# Minibinder design against an archaeal MIP18 family-like protein

The target is an MIP18 family-like domain-containing protein from Archaea.

Target sequence: MKPRHYQALSRRVVRMLNGWKDPHNEVAYTATKAMTAVEIGQDGHIEMTIQPARPHCPCCLLDLRSLHQKTASIKGVTNVTITVTGVPASERWTREVNG

Starting minibinder: MSLKEKLKEIQKELGGKMVPVSANAALFKKGDNYYVIEFGKDGEPDENYEIKKLSKKTFKEMARLMIEVWPEFNKDIDNKVFEFQ

Modelled complex:
Amino acid sequence: MKPRHYQALSRRVVRMLNGWKDPHNEVAYTATKAMTAVEIGQDGHIEMTIQPARPHCPCCLLDLRSLHQKTASIKGVTNVTITVTGVPASERWTREVNG
Amino acid sequence: MSLKEKLKEIQKELGGKMVPVSANAALFKKGDNYYVIEFGKDGEPDENYEIKKLSKKTFKEMARLMIEVWPEFNKDIDNKVFEFQ
Repeated sequence: MKPRHYQALSRRVVRMLNGWKDPHNEVAYTATKAMTAVEIGQDGHIEMTIQPARPHCPCCLLDLRSLHQKTASIKGVTNVTITVTGVPASERWTREVNG
Repeated sequence: MSLKEKLKEIQKELGGKMVPVSANAALFKKGDNYYVIEFGKDGEPDENYEIKKLSKKTFKEMARLMIEVWPEFNKDIDNKVFEFQ
């Protein structure tokens, strides 16, 4: 995409992430070590890698689904992939968060 | 006391049905009221726990997610008692 459009997309995504609080800490994932990677692709593909602090928390699981949906709604985003790591059944977390 | 024994005590006290579960949470329904019970860290069933009331929609979504992600914790609970419809 054009550089101006990419800068606007990146600003929208970063603003959303900085306001998205963990349901148990009231601290944004970007301000903790839970969000270990973020990539904003030139094609509008957003990739995030998240290590949940609570390995069996259904509220956290639902929150990540909501984060996926919120990110996918941002103007210029074409696709969203959230990879969950560092917990039991991380592959099932990843499947359900992105589904 | 095990998490399973603690959940049975809570269920007896509250009078509802408690399905599905994970290592640090359980869902339960009593009449038209839907709840999630969350424990502190995993493996600490006697720590402070929170009971949150949920909408029916949120309860069904959370229940589905728990069954899909943690089916192993739900083999010890008779899922036939719990209705998702």

All structures and outcomes here are computed rather than measured, so every statement about binding is a prediction from a modeled interface.

## Step 1: L65→E

L65, on the binder's second helix, rests against target L61, L62, R65 and E96. Mutating it to glutamate is predicted to be very harmful, and the starting design remains the running best. No reliable bound arrangement emerges. The likely cost is burying a charge beside two target leucines and near the target's acidic E96.

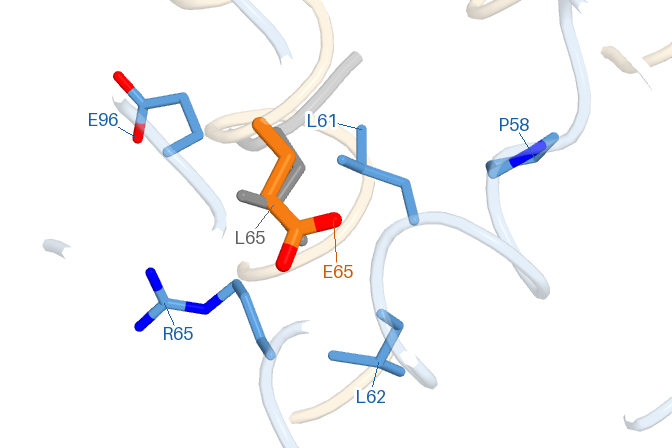
L65→E laid onto the earlier design's pose, with the old side chain in gray, the new one in orange, and target P58, L61, L62, R65 and E96 in blue. Only one of the repeated predictions is pictured each time, with dashes for its possible hydrogen bonds; the text counts only contacts that most of the models share.

## Step 2: N24→W

Binder loop residue N24 lies against target H56. Tryptophan here is predicted to be harmless but brings no gain, so it is not kept. The ring reaches target P55 as well as H56, suggesting that there is room for it but little reward for the extra contact.

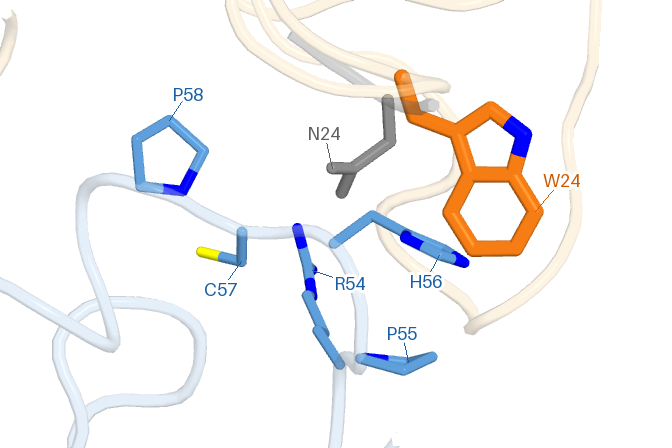
N24→W beside the target stretch from R54 to P58.

## Step 3: A23→K/L65→Y/E68→D/V69→Y

Binder A23 touches target H56 from a loop. On helix 2, L65 meets target L61, L62, R65 and E96, E68 forms a salt bridge with target R95, and V69 nestles among target L61, R92, W93 and E96. The variant scores far below the running best. It cannot be placed on the target with confidence. Two tyrosines may overcrowd the helix face, though no single mutation can be blamed.

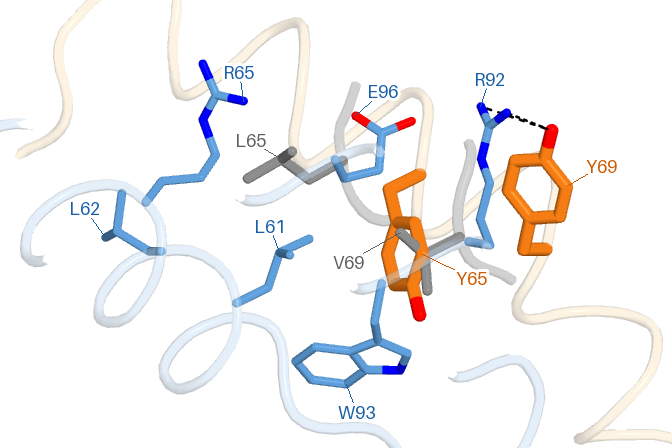
L65→Y and V69→Y with target L61, L62, R65, R92, W93 and E96.

## Step 4: L65→A

Alanine shortens the binder leucine that contacts target L61, L62, R65 and E96. Predicted binding is about unchanged, and leucine stays. A65 touches only target E96, and binder E68 loses its contacts with target R95 and E96. Since the leucine's bulk seems dispensable, the penalty in step 1 probably comes from adding the charge.

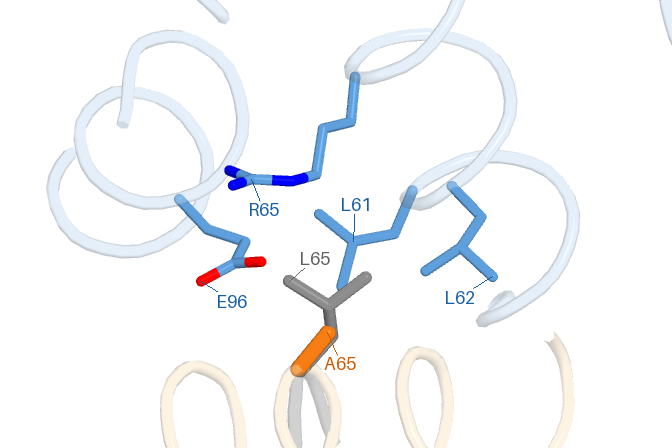
L65→A facing target L61, L62, R65 and E96.

## Step 5: W70→F

W70, in the loop after the binder's second helix, spreads across target H56, C57, P58, L61 and W93. The phenylalanine variant is a better predicted binder and becomes the running best.

F70 retains only the contact with target H56. Elsewhere, binder V36 gains target P58 and binder E50 pairs with target R54, while binder E61 loses its salt bridge to target R65 and binder L65 parts from target R65 and E96. The smaller ring may let the binder settle more comfortably, although the contacts alone do not explain the gain.

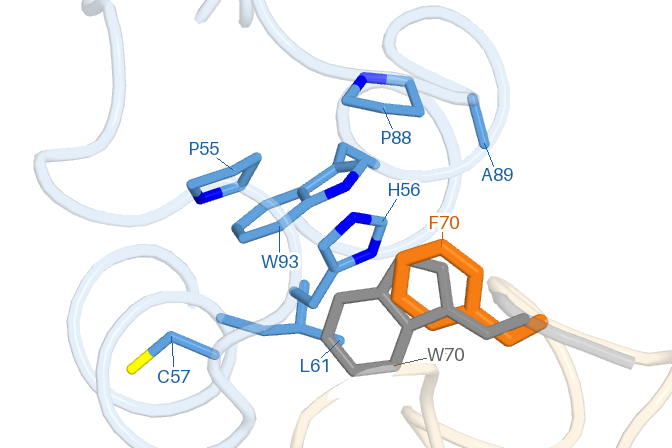
W70→F among target H56, C57, L61, P88, A89 and W93.

## Step 6: S22→Y/A23→G/R64→K/F70→Y

S22, on binder strand 1, hydrogen-bonds to the backbone of target H56, a residue that binder A23 and F70 also touch. On helix 2, R64 forms a salt bridge with target E96. Together the mutations are predicted to be strongly harmful.

Y22 lacks the hydrogen bond, G23 only grazes H56, and K64 finds no lasting partner. Y70 adds hydrogen bonds to target W93 and the P88 backbone. Losing the serine's bond and the salt bridge plausibly matters, but the effects are not separated.

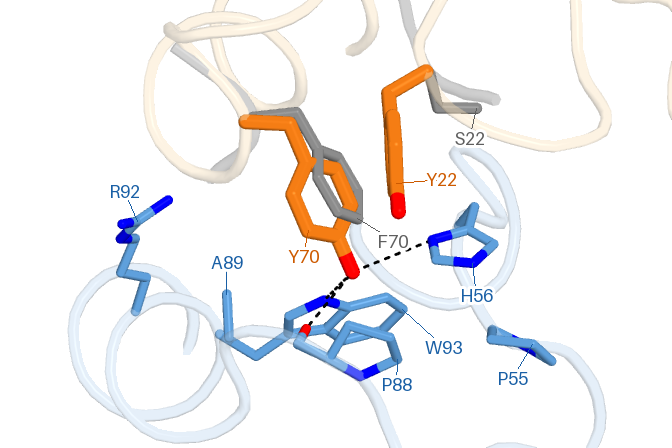
F70→Y and S22→Y with target P55, H56, P88, A89, R92 and W93.

## Step 7: A23→H/N24→M/M66→F/F70→N

Binder loop residues A23 and F70 contact target H56, N24 just brushes it, and M66 on helix 2 leans on target P58. This combination is a much poorer predicted binder. Modeling yields no dependable complex. A polar residue at 70 and a rigid ring at 66 could both disturb the hydrophobic fit, but any of the mutations may contribute.

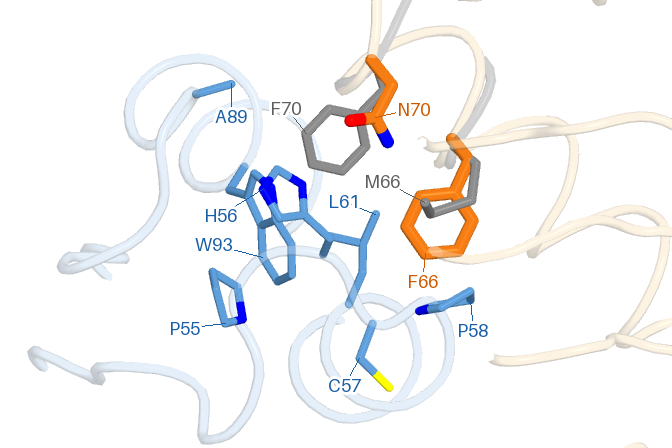
M66→F and F70→N near target H56, C57, P58, L61 and W93.

## Step 8: F70→Y

This mutation adds a hydroxyl to the binder ring that lies against target H56. The variant scores level with the running best, which keeps F70. Y70 contacts target H56, P88 and A89, and hydrogen-bonds to target W93 and the P88 backbone. Those bonds may only repay the cost of taking the hydroxyl out of water. The result also points to the other mutations as the source of the loss in step 6.

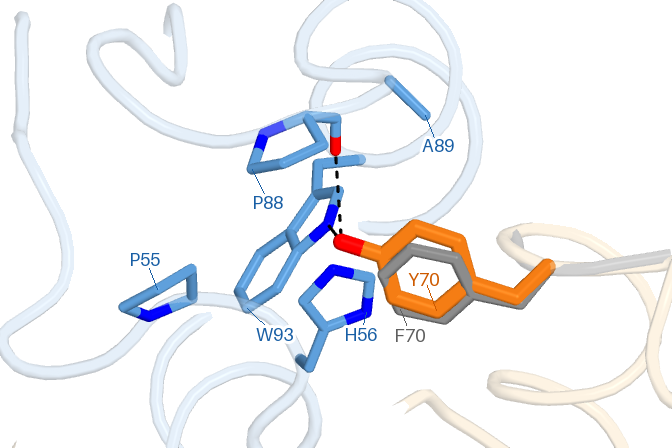
F70→Y with target P55, H56, P88, A89 and W93.

## Step 9: V21→A/A23→L/E38→L/L65→M

On the binder's strands, V21 skims target P58 and E38 covers target P58 and C59. Binder A23 meets target H56, and binder L65 meets target L61 and L62. The variant scores far below the running best.

L23 keeps H56 and M65 extends to target R65 and E96, but A21 loses touch and L38 retains only C59. Binder V36, E50 and K52 also lose their contacts. Gains along the helix apparently cannot offset a looser hold by the strands.

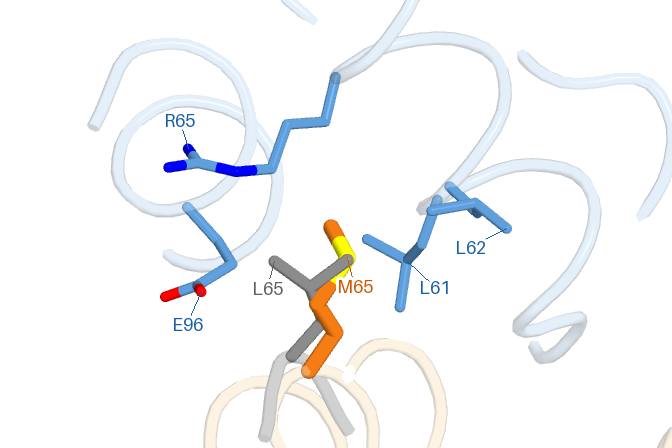
L65→M against target L61, L62, R65 and E96.

## Step 10: V36→W/E38→H/R64→K/V69→Y

V36 and E38, on binder strand 3, both touch target P58, and E38 also reaches target C59. Binder R64 pairs with target E96, while binder V69 fits among target L61, R92, W93 and E96. The set is predicted to be severely harmful. No convincing binding geometry is found. Large aromatics may not fit where the valines sit, a reading consistent with step 3, which also includes V69→Y.

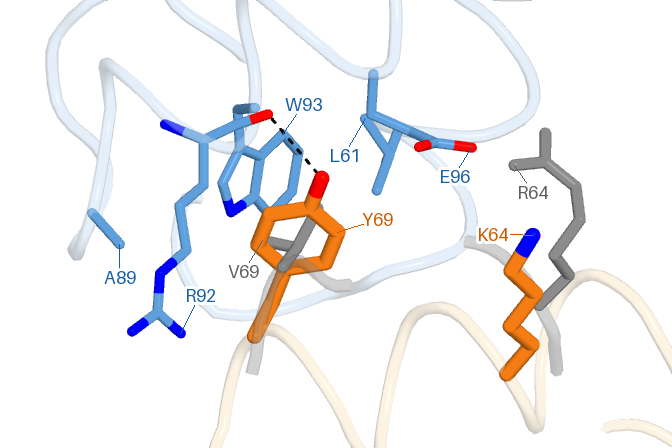
V69→Y and R64→K with target L61, A89, R92, W93 and E96.

## Step 11: S22→L

Binder S22 sits against target H56 and hydrogen-bonds to its backbone. With leucine there, the design is a far poorer predicted binder. Its position on the target becomes uncertain. Leucine is larger and has no hydroxyl, so this site probably needs a small hydrogen-bonding side chain, which would also disfavor the tyrosine of step 6.

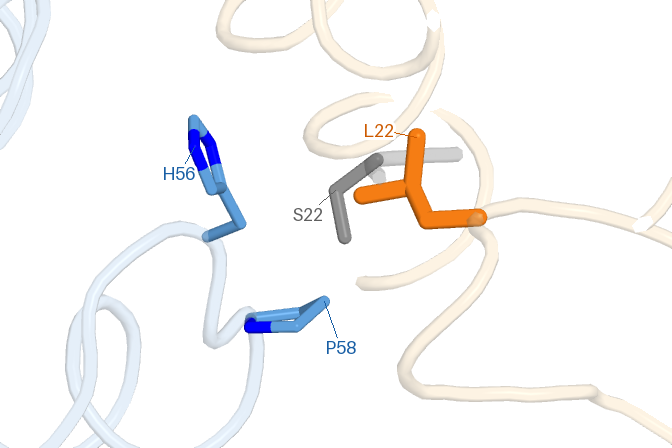
S22→L next to target H56 and P58.

## Step 12: N24→V

In the running best, loop residue N24 makes only glancing contact with target H56. The valine variant scores far below that design. It has no trustworthy bound model, and so faint a contact does not explain the drop. Since tryptophan is tolerated in step 2, size is an unlikely cause. Valine branches close to the backbone and may strain the loop's shape.

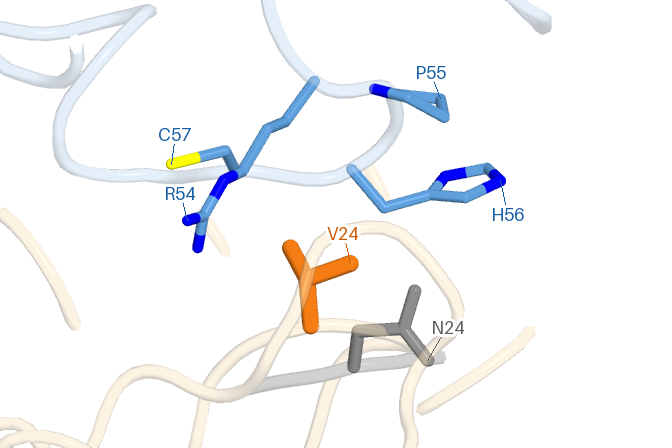
N24→V beside target R54, P55, H56 and C57.

## Step 13: M66→F

M66 reaches from the binder's second helix to target P58. Phenylalanine is predicted to be harmful, so methionine stays. F66 touches more of the target, namely H56, P58 and L61, but binder A23 loses H56, and binder V36 and E38 lose P58. The rigid ring seems to displace its neighbors where flexible methionine accommodates them.

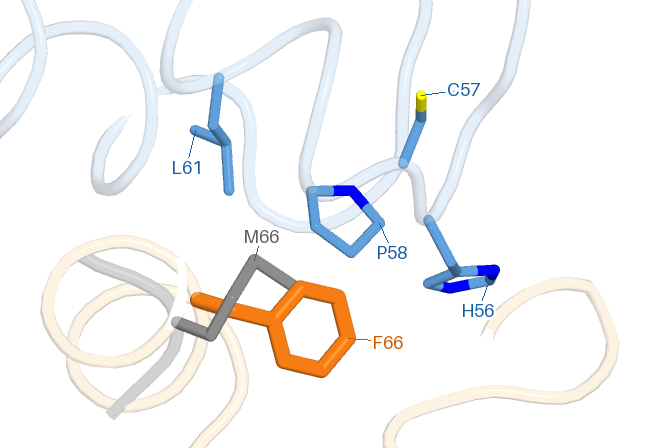
M66→F with target H56, C57, P58 and L61.

## Step 14: A23→I/E50→V/K52→L/M62→A

Binder A23 touches target H56. On strand 4, E50 pairs with target R54 and K52 lies against target C59, while M62 on helix 2 spans target P58, C59 and L62. The result is a poorer predicted binder.

I23 and L52 keep their partners, V50 has none, and A62 reaches only target L62. Binder E61 regains its salt bridge to target R65. Removing methionine's cover over P58 and C59 is a plausible cause of the decline, though it is not tested alone.

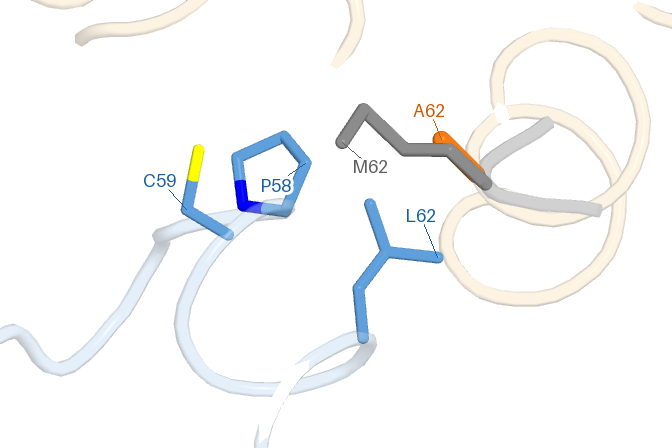
M62→A opposite target P58, C59 and L62.

## Step 15: E50→T/M62→L/M66→F/F70→L

These mutations replace the binder's salt-bridge partner for target R54, both helix methionines over target P58, and the ring against target H56. The variant scores far below the running best. It settles into no well-defined complex. M66→F is already unfavorable alone, and reshaping the nearby hydrophobic residues may compound the misfit.

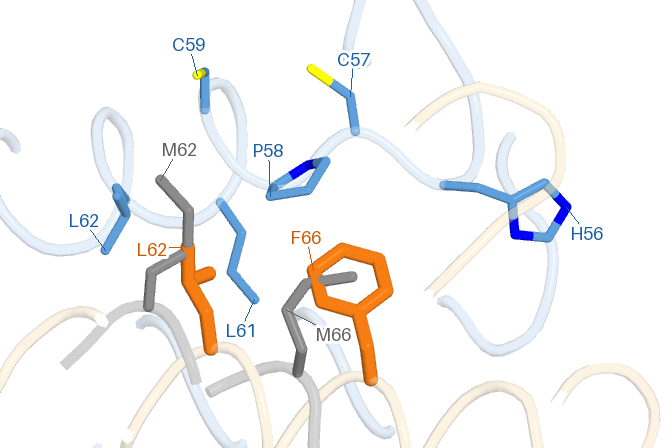
M62→L and M66→F with target H56, C57, P58, C59, L61 and L62.

## Step 16: V21→I/K52→R/K57→E/E68→G

On the binder's strands, V21 scarcely reaches target P58 and K52 touches target C59. On helix 2, K57 has no stable target contact, while E68 makes a backbone hydrogen bond with target R95 and lies against the like-charged target E96. The combination is predicted to be helpful, and all four mutations enter the running best.

I21 now rests on P58, R52 keeps C59, E57 still has no partner, and G68 preserves the backbone bond. Binder L65 regains target R65 and E96 and binder M66 adds target L61, although the salt bridge to target R54 is lost. Fuller packing at P58 and less repulsion from E96 are likely contributors, but neither is isolated.

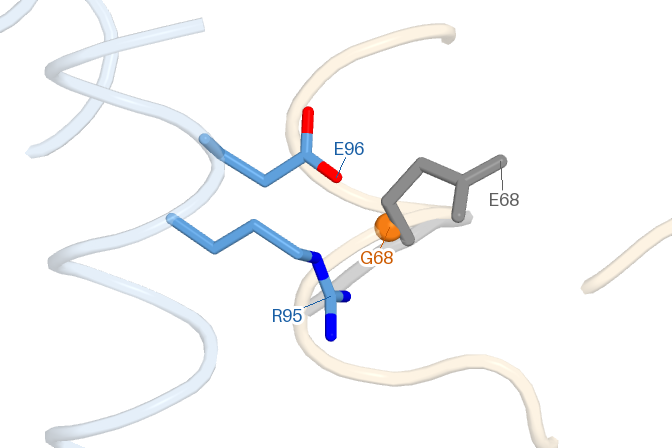
E68→G near target R95 and E96.

## Step 17: A23→K

Binder loop residue A23 contacts target H56. Lysine is predicted to be harmless, with no advantage, and alanine is retained. K23 keeps the same contact, perhaps with its charged tip in solvent. This hints that the helix mutations drive the loss in step 3, although the surrounding sequence differs.

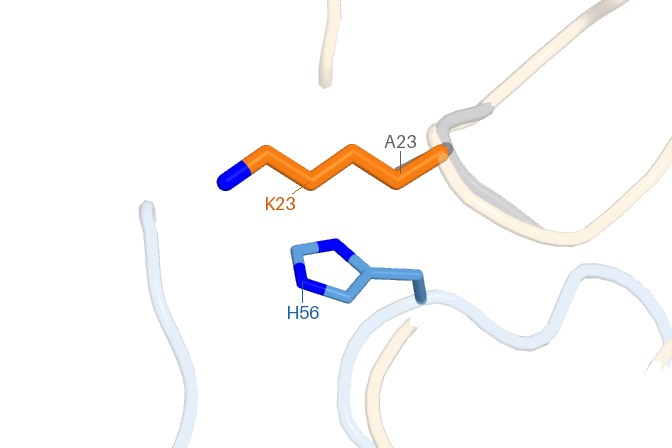
A23→K alongside target H56.

## The final design and what the target favors

The best design overall comes from step 16 and carries V21→I/K52→R/K57→E/E68→G/W70→F. It is a far better predicted binder than the start, and its interface is modeled with confidence.

Final sequence: MSLKEKLKEIQKELGGKMVPISANAALFKKGDNYYVIEFGKDGEPDENYEIRKLSKETFKEMARLMIGVFPEFNKDIDNKVFEFQ

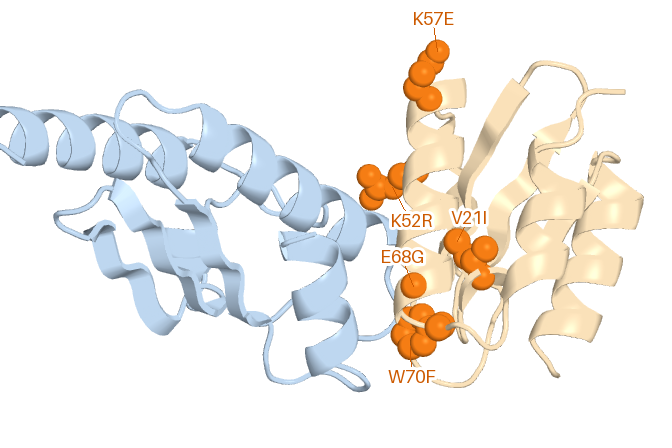
The whole final complex, with the target in pale blue, the binder in pale orange, and side chains that differ from the start as orange spheres.

The predictions favor a close, largely aliphatic fit around target P58, C59, L61 and L62. Binder I21, A25, V36, M62, L65 and M66 supply it, flanked by E38 and R52, and compact V69 extends it toward target W93. At target H56, they favor a small hydrogen-bonding serine at binder position 22, and phenylalanine or tyrosine over tryptophan at 70. Near target E96, the best design keeps the salt bridge from binder R64 and drops the acid at 68, though neither feature is tested alone.

The predictions argue against glutamate at binder position 65, leucine at 22, valine at 24 and phenylalanine at 66. Less directly, they discourage large aromatics at 36 and 69 and a shortened side chain at 62. Extra contacts alone do not improve predicted binding: the favored side chains fill the available space while leaving their neighbors seated on target H56 and P58.